Researcher: The target is the ribosomal RNA small subunit methyltransferase G from an Actinomycetota bacterium, an enzyme that methylates the RNA of the small ribosomal subunit; the sequence may cover only one of its domains. The binder is a 78-residue minibinder.
Target sequence: MTSIRDPDEARRVHLDQSLVALEVVRRFSGPIIDVGSGGGAPGIPLAAALPDRQVTLLEANGRKCAFLREAAAEFPNVTVAQGRAEEQETDRFGVAVAKALAQPPVAAEWCLPLVAPGGAVILYVGPSADVAEASRVSGLLGGGPAEQAPGLVVLPKLERTPSGFPRRPGLAKKRPLA
Starting binder: DEEFKKEIKELRKEFEEVEKKVENFSDEEKKAKGFEALKLIFKAMGIFLNAPEEKNEEKRKKYIKKLKKILKKLKKYL

Predicted structure:
């Protein structure tokens, strides 16, 4: 699906990428968090497809949150949370998804602490993504080796988030673990 | 089964064309109708996400009917 025009922060919404994620998301139970949701993809499409799953759209930018609240107004299973990934409770979600958030190692560090053991992080990636770096970061954060699917990297959460994580807000991007 | 897949494929093509037009809305159009169009697009995406795995014939008919209704509404904004 194409994006709605928003000259500041909108991302194109592409149906093919959303279809790939749905099959993987169904493998894991529990509530879903879309980290750095921006224009509402993939979180809102997933909420529409999975009306019995709770979906949180996490976004730090207030203007983007205002946009998300209006875009999601008719989806009763969606909550918009304004905040940073590092400031959220750990080990609470079944699935964390991220699209266009950051390079895979940084996205892994932001997302894995949010997910409870038995869940997963799902990262939308381009064809050149370095899966090995995401896999190494996953191991530091209680996750397992990265699994690949078309356009996705899946990081299973195997253990609770280790002490010392999440690091201070901003540090993951400023000084990535890989 | 083949007829269902064919209809879904044709509807996806029509939605892609509508999405491109919505993407190109002027600032005036965005303020007037952009969020309503976006909500309809998200609803259609949810159906498109579920359609490939659906085997129940009555649910398949419901998906097609819903998609056609959404497309009709979206075209009114164009």
């Amino acid at each position: 699906m194409t994006s709605i025009r928003d000259p500041d922060e909108a991302r194109r919404v592409h149906l093919d990428q959303s279809l790939v994620a749905l099959e993987v998301v169904r493998r894991f139970s529990g509530p879903i968090i879309d980290v750095g949701s921006g224009g509402g993809a993939p979180g809102i499409p997933l909420a529409a497809a999975l009306p019995d799953r709770q979906v949180t759209l996490l976004e730090a930018n207030g203007r983007k949150c205002a946009f998300l609240r209006e875009a999601a107004a008719e989806f009763p299973n969606v909550t918009v949370a304004q905040g940073r990934a590092e400031e959220q409770e750990t080990d609470r979600f079944g699935v964390a998804v991220a699209k266009a958030l950051a390079q895979p190692p940084v996205a892994a560090e932001w997302c894995l602490p949010l997910v409870a053991p038995g869940g997963a992080v799902i990262l939308y990636v381009g064809p050149s993504a370095d899966v090995a770096e995401a896999s190494r970061v996953s191991g530091l954060l209680g996750g397992g080796p990265a699994e690949q699917a078309p356009g996705l990297v899946v990081l299973p959460k195997l253990e609770r988030t280790p002490s010392g994580f999440p690091r201070r807000p901003g540090l993951a991007k400023k000084r990535p673990l890989a | 089964d083949e007829e269902f897949k064919k209809e879904i494929k044709e509807l996806r093509k029509e939605f892609e064309e509508v999405e491109k037009k919505v993407e190109n809305f002027s600032d005036e159009e965005k303020k007037a109708k952009g969020f309503e169009a976006l909500k309809l697009i998200f609803k259609a995406m949810g159906i498109f996400l579920n359609a490939p795995e659906e085997k129940n014939e009555e649910k398949r008919k419901k998906y097609i009917k819903k998609l056609k209704k959404i497309l009709k509404k979206l075209k009114k904004y164009l």
What does the site offer a binder?

Modeller: Mostly helical surface with a greasy core and charged edges. The target's L15, L19, L22, I44, P45, F67 and F75 supply the hydrophobic surface, and its G39 and G40 sit in a loop beside them. Around these lie acidic residues (D8, E23, E70, E74) and basic ones (R11, R26). Everything here, structures and outcomes alike, is computed; no assay stands behind any of it. The starting binder has no dependable predicted pose, so its contacts can't be read. It serves as the first baseline.

Researcher: Start with R12L, in the binder's helix 1. Does it improve binding, or is it a liability?

Modeller: Neither; it's predicted to be neutral, and the baseline stays. The substitution trades a long positive side chain for a greasy one, but neither version has a trustworthy pose, so the contacts can't say why nothing changes.

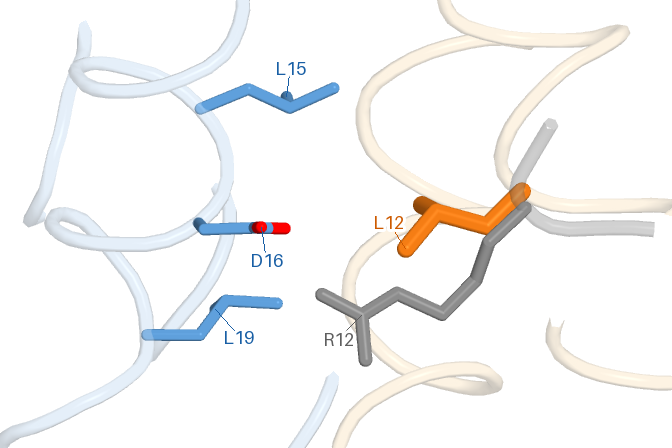
Close-up of R12L, with the old side chain in gray, the new one in orange and the target's L15, D16 and L19 in blue. Only one of the repeated predictions is pictured each time, with dashes for its possible hydrogen bonds; the discussion ignores those that don't recur across predictions.

Researcher: Next is K43R, in the binder's helix 3. How would you characterise the binding outcome?

Modeller: Unchanged, by prediction, so the baseline carries on as it is. Lysine and arginine are both long and positively charged, which may be why the swap matters little. No reliable contacts are available to test that.

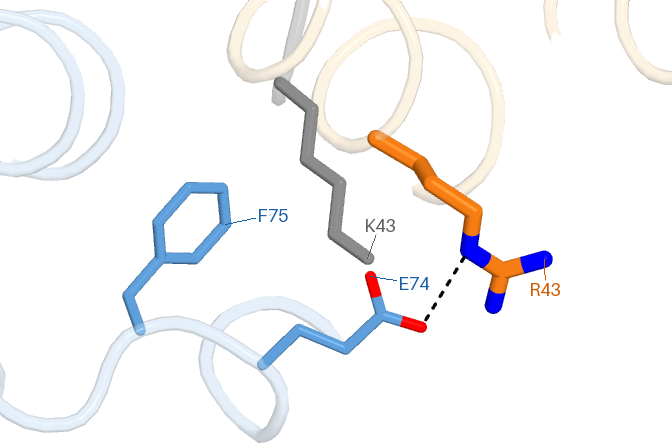
Close-up of K43R, with the target's E74 and F75.

Researcher: Could K39D, also in helix 3, boost the binder's affinity for the target?

Modeller: No, it likely reduces it; the mutant is predicted to be plainly worse and is dropped. The substitution turns a positive side chain negative. The target's E70 and E74 are on this side of the site, so repulsion is a reasonable suspicion, though without a firm pose it remains one.

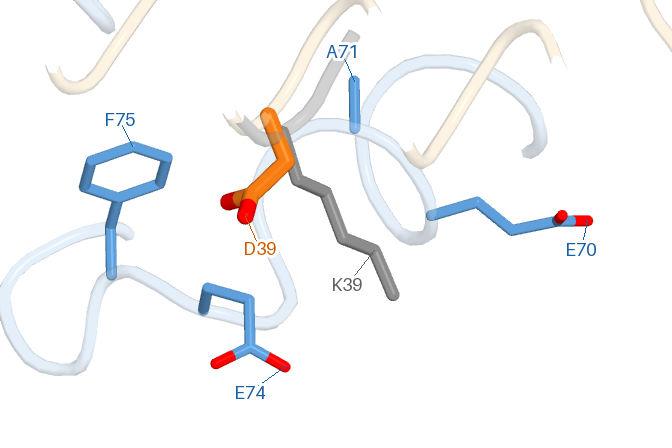
Close-up of K39D, with the target's E70, A71, E74 and F75.

Researcher: Now a double mutant: N24D at the end of the binder's helix 1 and F25Y in the loop after it. Is binding diminished?

Modeller: No, it's predicted to be undiminished, but it isn't enhanced either, so the baseline holds. One substitution adds a negative charge and the other a hydroxyl on an aromatic ring. Neither the old nor the new residues have readable contacts, and the pair can't be separated.

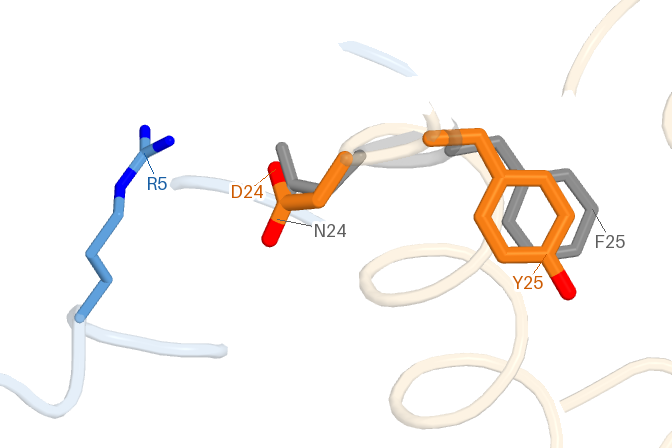
Close-up of N24D and F25Y, with the old binder laid onto the new pose and the target's R5 shown.

Researcher: Is F42M, in helix 3, harmful or helpful?

Modeller: Harmful, apparently: predicted binding is plainly worse, and F42 stays. Methionine is still hydrophobic but lacks the aromatic ring, so the ring may be what counts. The contacts are unresolved on both sides of the swap.

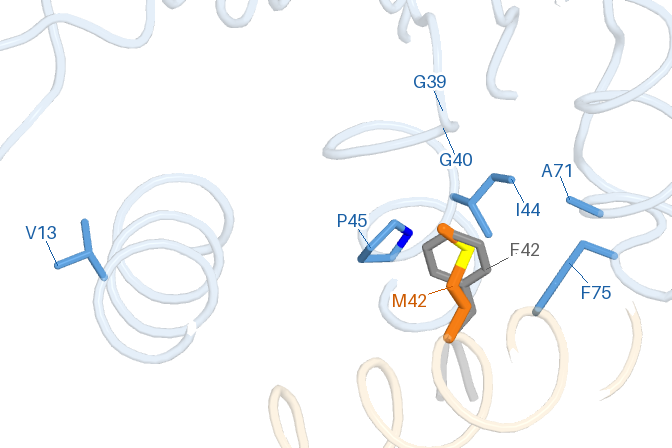
Close-up of F42M, with the target's V13, G39, G40, I44, P45, A71 and F75.

Researcher: Would F35M, one helix 3 phenylalanine exchanged for methionine, be a step backward?

Modeller: No, a large step forward in the predictions, and this mutant becomes the baseline. The interface can now be read: the binder's M35 lies against the target's F67, E70 and A71. Methionine is slimmer and more flexible than phenylalanine, which may suit this patch, but there is no earlier pose to compare.

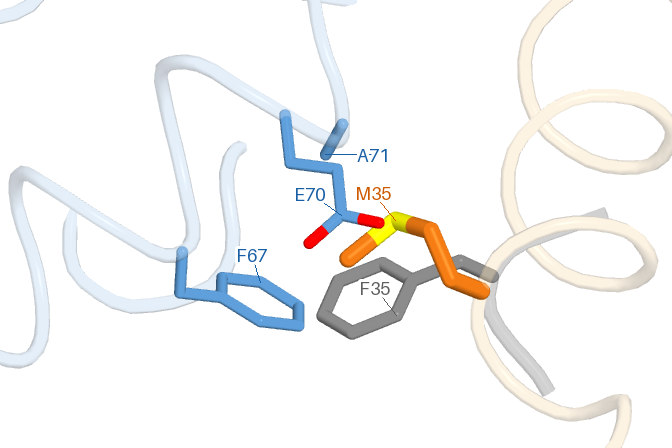
Close-up of F35M, with the target's F67, E70 and A71.

Researcher: With that baseline, does F42L improve binding, or is it a liability?

Modeller: It's a serious liability: predicted binding falls far below the baseline, which stays. The binder's F42 now has visible partners, nestling against the target's G40, I44, P45 and F75. With leucine the dependable pose disappears. Leucine is greasy but smaller and not aromatic, so it probably fills this pocket less well.

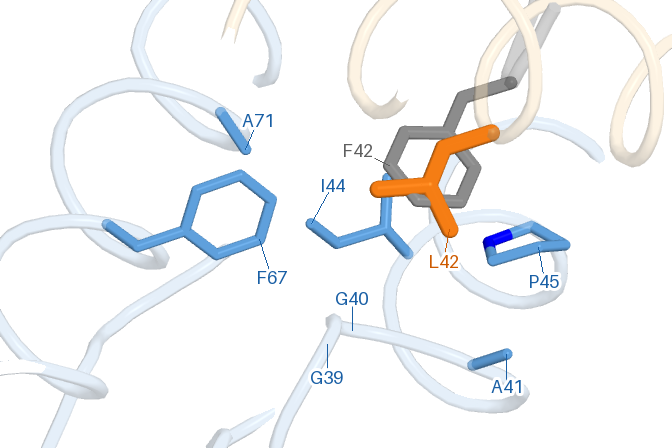
Close-up of F42L, with the target's G39, G40, A41, I44, P45, F67 and A71.

Researcher: M35 has just come in. Characterise the outcome of M35K.

Modeller: Impaired binding, by prediction, so M35 is kept. The binder's K35 still touches the target's E70 but gives up F67 and A71. An unfavourable closeness between the binder's E36 and the target's E74 also drops out, yet the mutant is still worse. A charged side chain is probably a poor replacement beside F67 and A71.

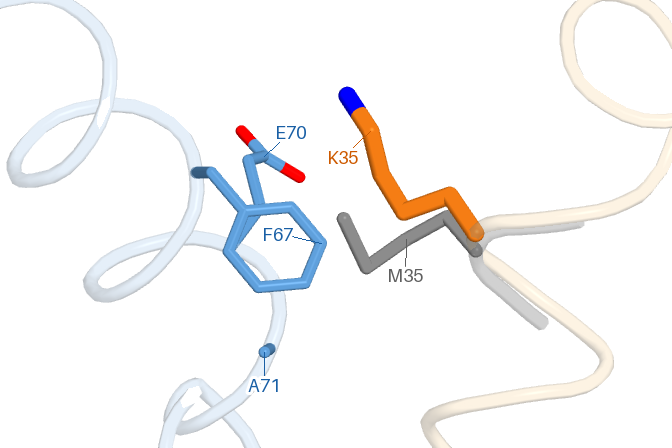
Close-up of M35K, with the target's F67, E70 and A71.

Researcher: Could G46S with L49Y, both in helix 3, boost binding?

Modeller: No, the pair likely reduces it heavily, and the baseline stands. Before the change, the binder's L49 sits among the target's S18, L19, P45 and A49, while G46 just grazes P45, A48 and A49. Afterwards no dependable pose remains. Both substitutions add bulk and a hydroxyl group where the surfaces meet, which may be the trouble, but the predictions don't show which one does the damage.

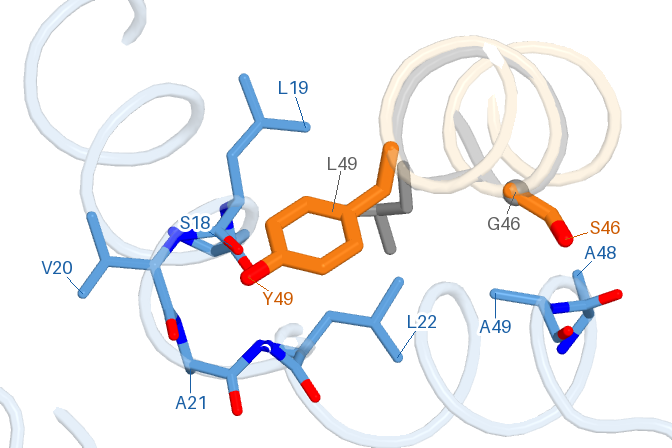
Close-up of L49Y and G46S, with the mutant laid onto the earlier design's pose and the target's S18, L19, V20, A21, L22, E23, A48 and A49.

Researcher: You mentioned the binder's E36 near the target's E74. Is binding diminished in the E36P variant, given that proline goes into a helix?

Modeller: No, it's predicted to be enhanced, a plain gain, and P36 joins the baseline. The new proline has no steady contact with the target. What goes away is the negative charge facing E74, so relief from repulsion is the likely reason. A similar clash appears elsewhere, between the binder's E17 and the target's D8, without cancelling the gain.

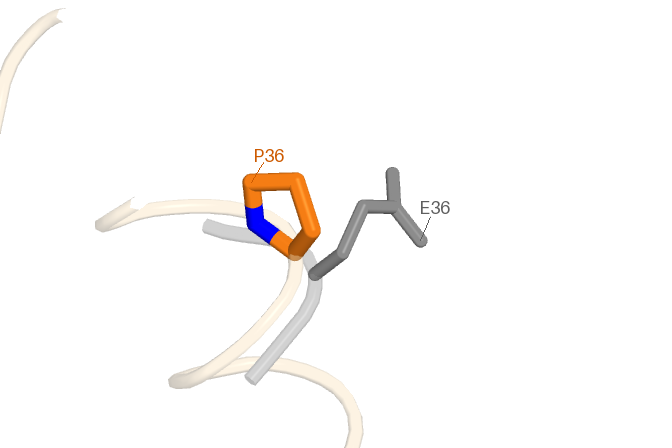
Close-up of E36P, where no target residue is near enough to be drawn.

Researcher: Then M35F together with M45S, both in helix 3: harmful or helpful?

Modeller: Harmful, apparently, and by a wide margin; the baseline keeps both methionines. M35 rests on the target's F67, E70 and A71, and M45 on its P45. In the mutant neither position has a reliable contact. The first substitution restores the starting residue at 35, and the second puts a small polar group where a greasy one had been. Either could be responsible.

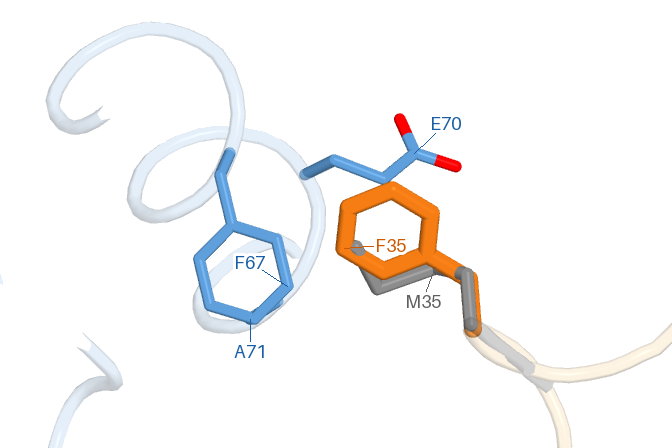
Close-up of M35F, with the target's F67, E70 and A71.

Researcher: The binder's E53, in helix 3, sits near the target's E23, another pair of negative charges. Would E53A be a step backward?

Modeller: No, more like standing still in the predictions, so the baseline is unchanged. Alanine removes that like-charge contact, and the one between the binder's E17 and the target's D8 disappears too. Neither relief shows up as a gain, so these clashes may cost little. The contacts don't explain more than that.

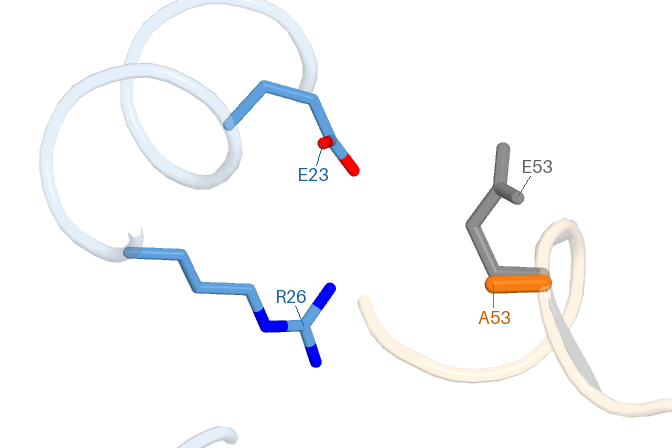
Close-up of E53A, with the target's E23 and R26.

Researcher: Next, E10K in helix 1 together with K39R in helix 3. Do they improve binding, or are they a liability?

Modeller: They improve it, by prediction: a plain gain, and both are carried forward. The binder's K39 only rests against the target's E70. R39 forms a salt bridge with E70, hydrogen-bonds to its backbone and also lies against E74. Nearby, the binder's K43 picks up E74 and F75. Position 10 has no steady contact before or after. In helix 1, E16 loses its contact with the target's R11, and E17 is no longer close to D8. Arginine's fit with the acidic patch is the likelier source of the gain, but E10K was never tried apart from it.

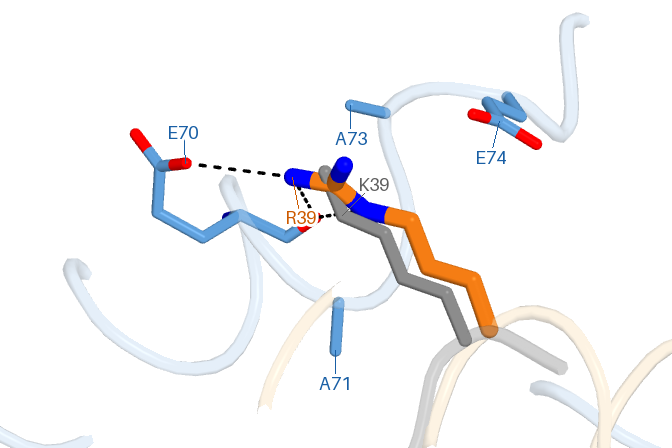
Close-up of K39R, with the target's E70, A71, A73 and E74.

Researcher: Characterise N56D, in a loop of the binder.

Modeller: Unchanged binding, by prediction, and the baseline keeps N56. Neither asparagine nor aspartate has a steady contact with the target, so the added charge probably has little to act on.

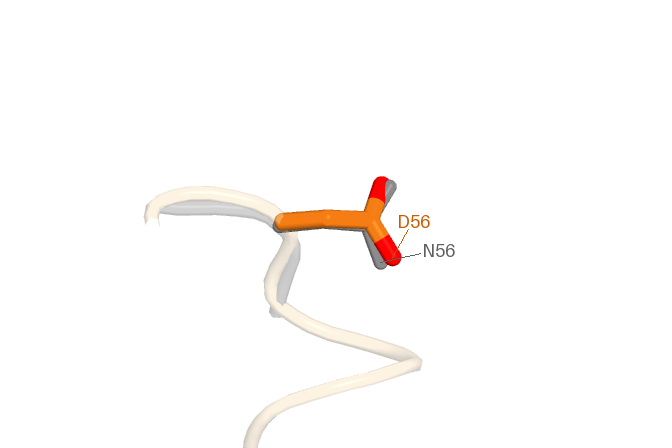
Close-up of N56D, where no target residue is near enough to be drawn.

Researcher: Could M45F boost binding by putting a larger greasy group near the target's P45?

Modeller: No, it likely reduces it severely, so M45 stays. The odd part is that F45 touches more of the target, adding L15 and S18 to P45. The contacts alone don't explain the loss; perhaps the bulkier, stiffer ring crowds this spot.

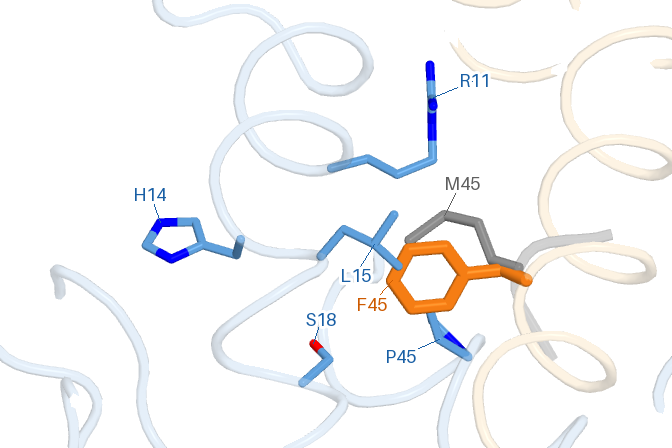
Close-up of M45F, with the target's R11, H14, L15, S18 and P45.

Researcher: Last, K30W in helix 2 with E53A again. Is binding diminished?

Modeller: Yes, diminished plainly in the predictions, and the baseline stands. The binder's W30 gains contact with the target's F67, E16 regains R11, and the closeness of E53 to the target's E23 goes away. None of that rescues the mutant. E53A alone was neutral on an earlier baseline, so suspicion falls on K30W, though it was not tested alone.

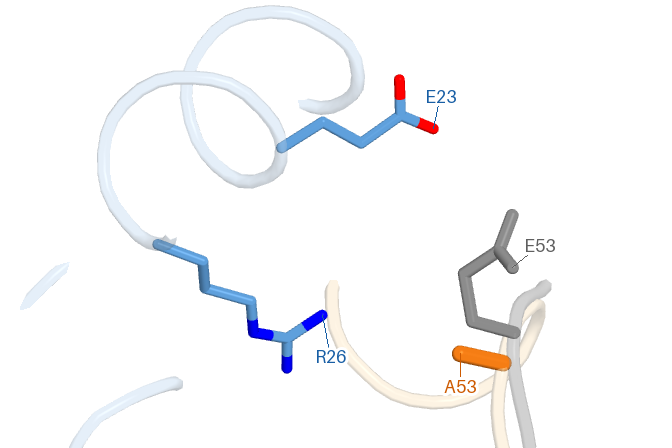
Close-up of E53A, with the target's E23 and R26.

Researcher: So which design comes out on top?

Modeller: The baseline carrying F35M, E36P, E10K and K39R, which is predicted to be far better than the start.
Final binder: DEEFKKEIKKLRKEFEEVEKKVENFSDEEKKAKGMPALRLIFKAMGIFLNAPEEKNEEKRKKYIKKLKKILKKLKKYL

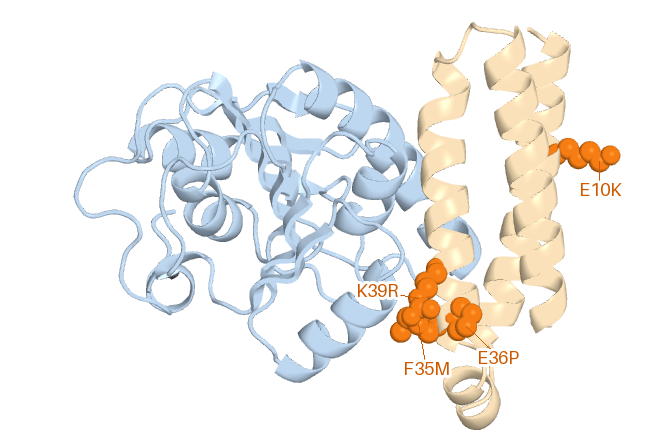
The whole final complex, with the target in pale blue, the binder in pale orange and the side chains that differ from the start as orange spheres.

Researcher: What does this target want from a binder?

Modeller: The predictions favor a helix 3 that is greasy along the middle and positive where it meets the target's acidic patch. Position 42 wants phenylalanine, set among G40, I44, P45 and F75; methionine and leucine both do worse. Position 35 wants methionine against F67, E70 and A71. Lysine is worse there, and phenylalanine is the weaker starting choice.

Position 45 favors methionine on P45. Phenylalanine costs a lot, and serine fails in a pair that leaves its own share unclear. L49 is worth keeping among L15, S18, L19, P45 and A49, with G46 left small beside it, though those two were only changed together.

For charge, position 39 wants a positive side chain facing E70 and E74. Aspartate is worse, and arginine looks best, with the caveat that it arrived alongside E10K. K43 also pairs with E74. Keep negative charge away from E74, as E36P suggests, but don't expect every such removal to pay: E53A near the target's E23 brings nothing.

At the edges, the binder's K20 and E23 form salt bridges with the target's D8 and R11, and N50 hydrogen-bonds to R26 and to the backbone of A49. Those three were never varied, so their value is only inferred. The broader caution is that extra contact isn't enough: F45 and W30 both touch more of the target, and both mutants are predicted to bind less well.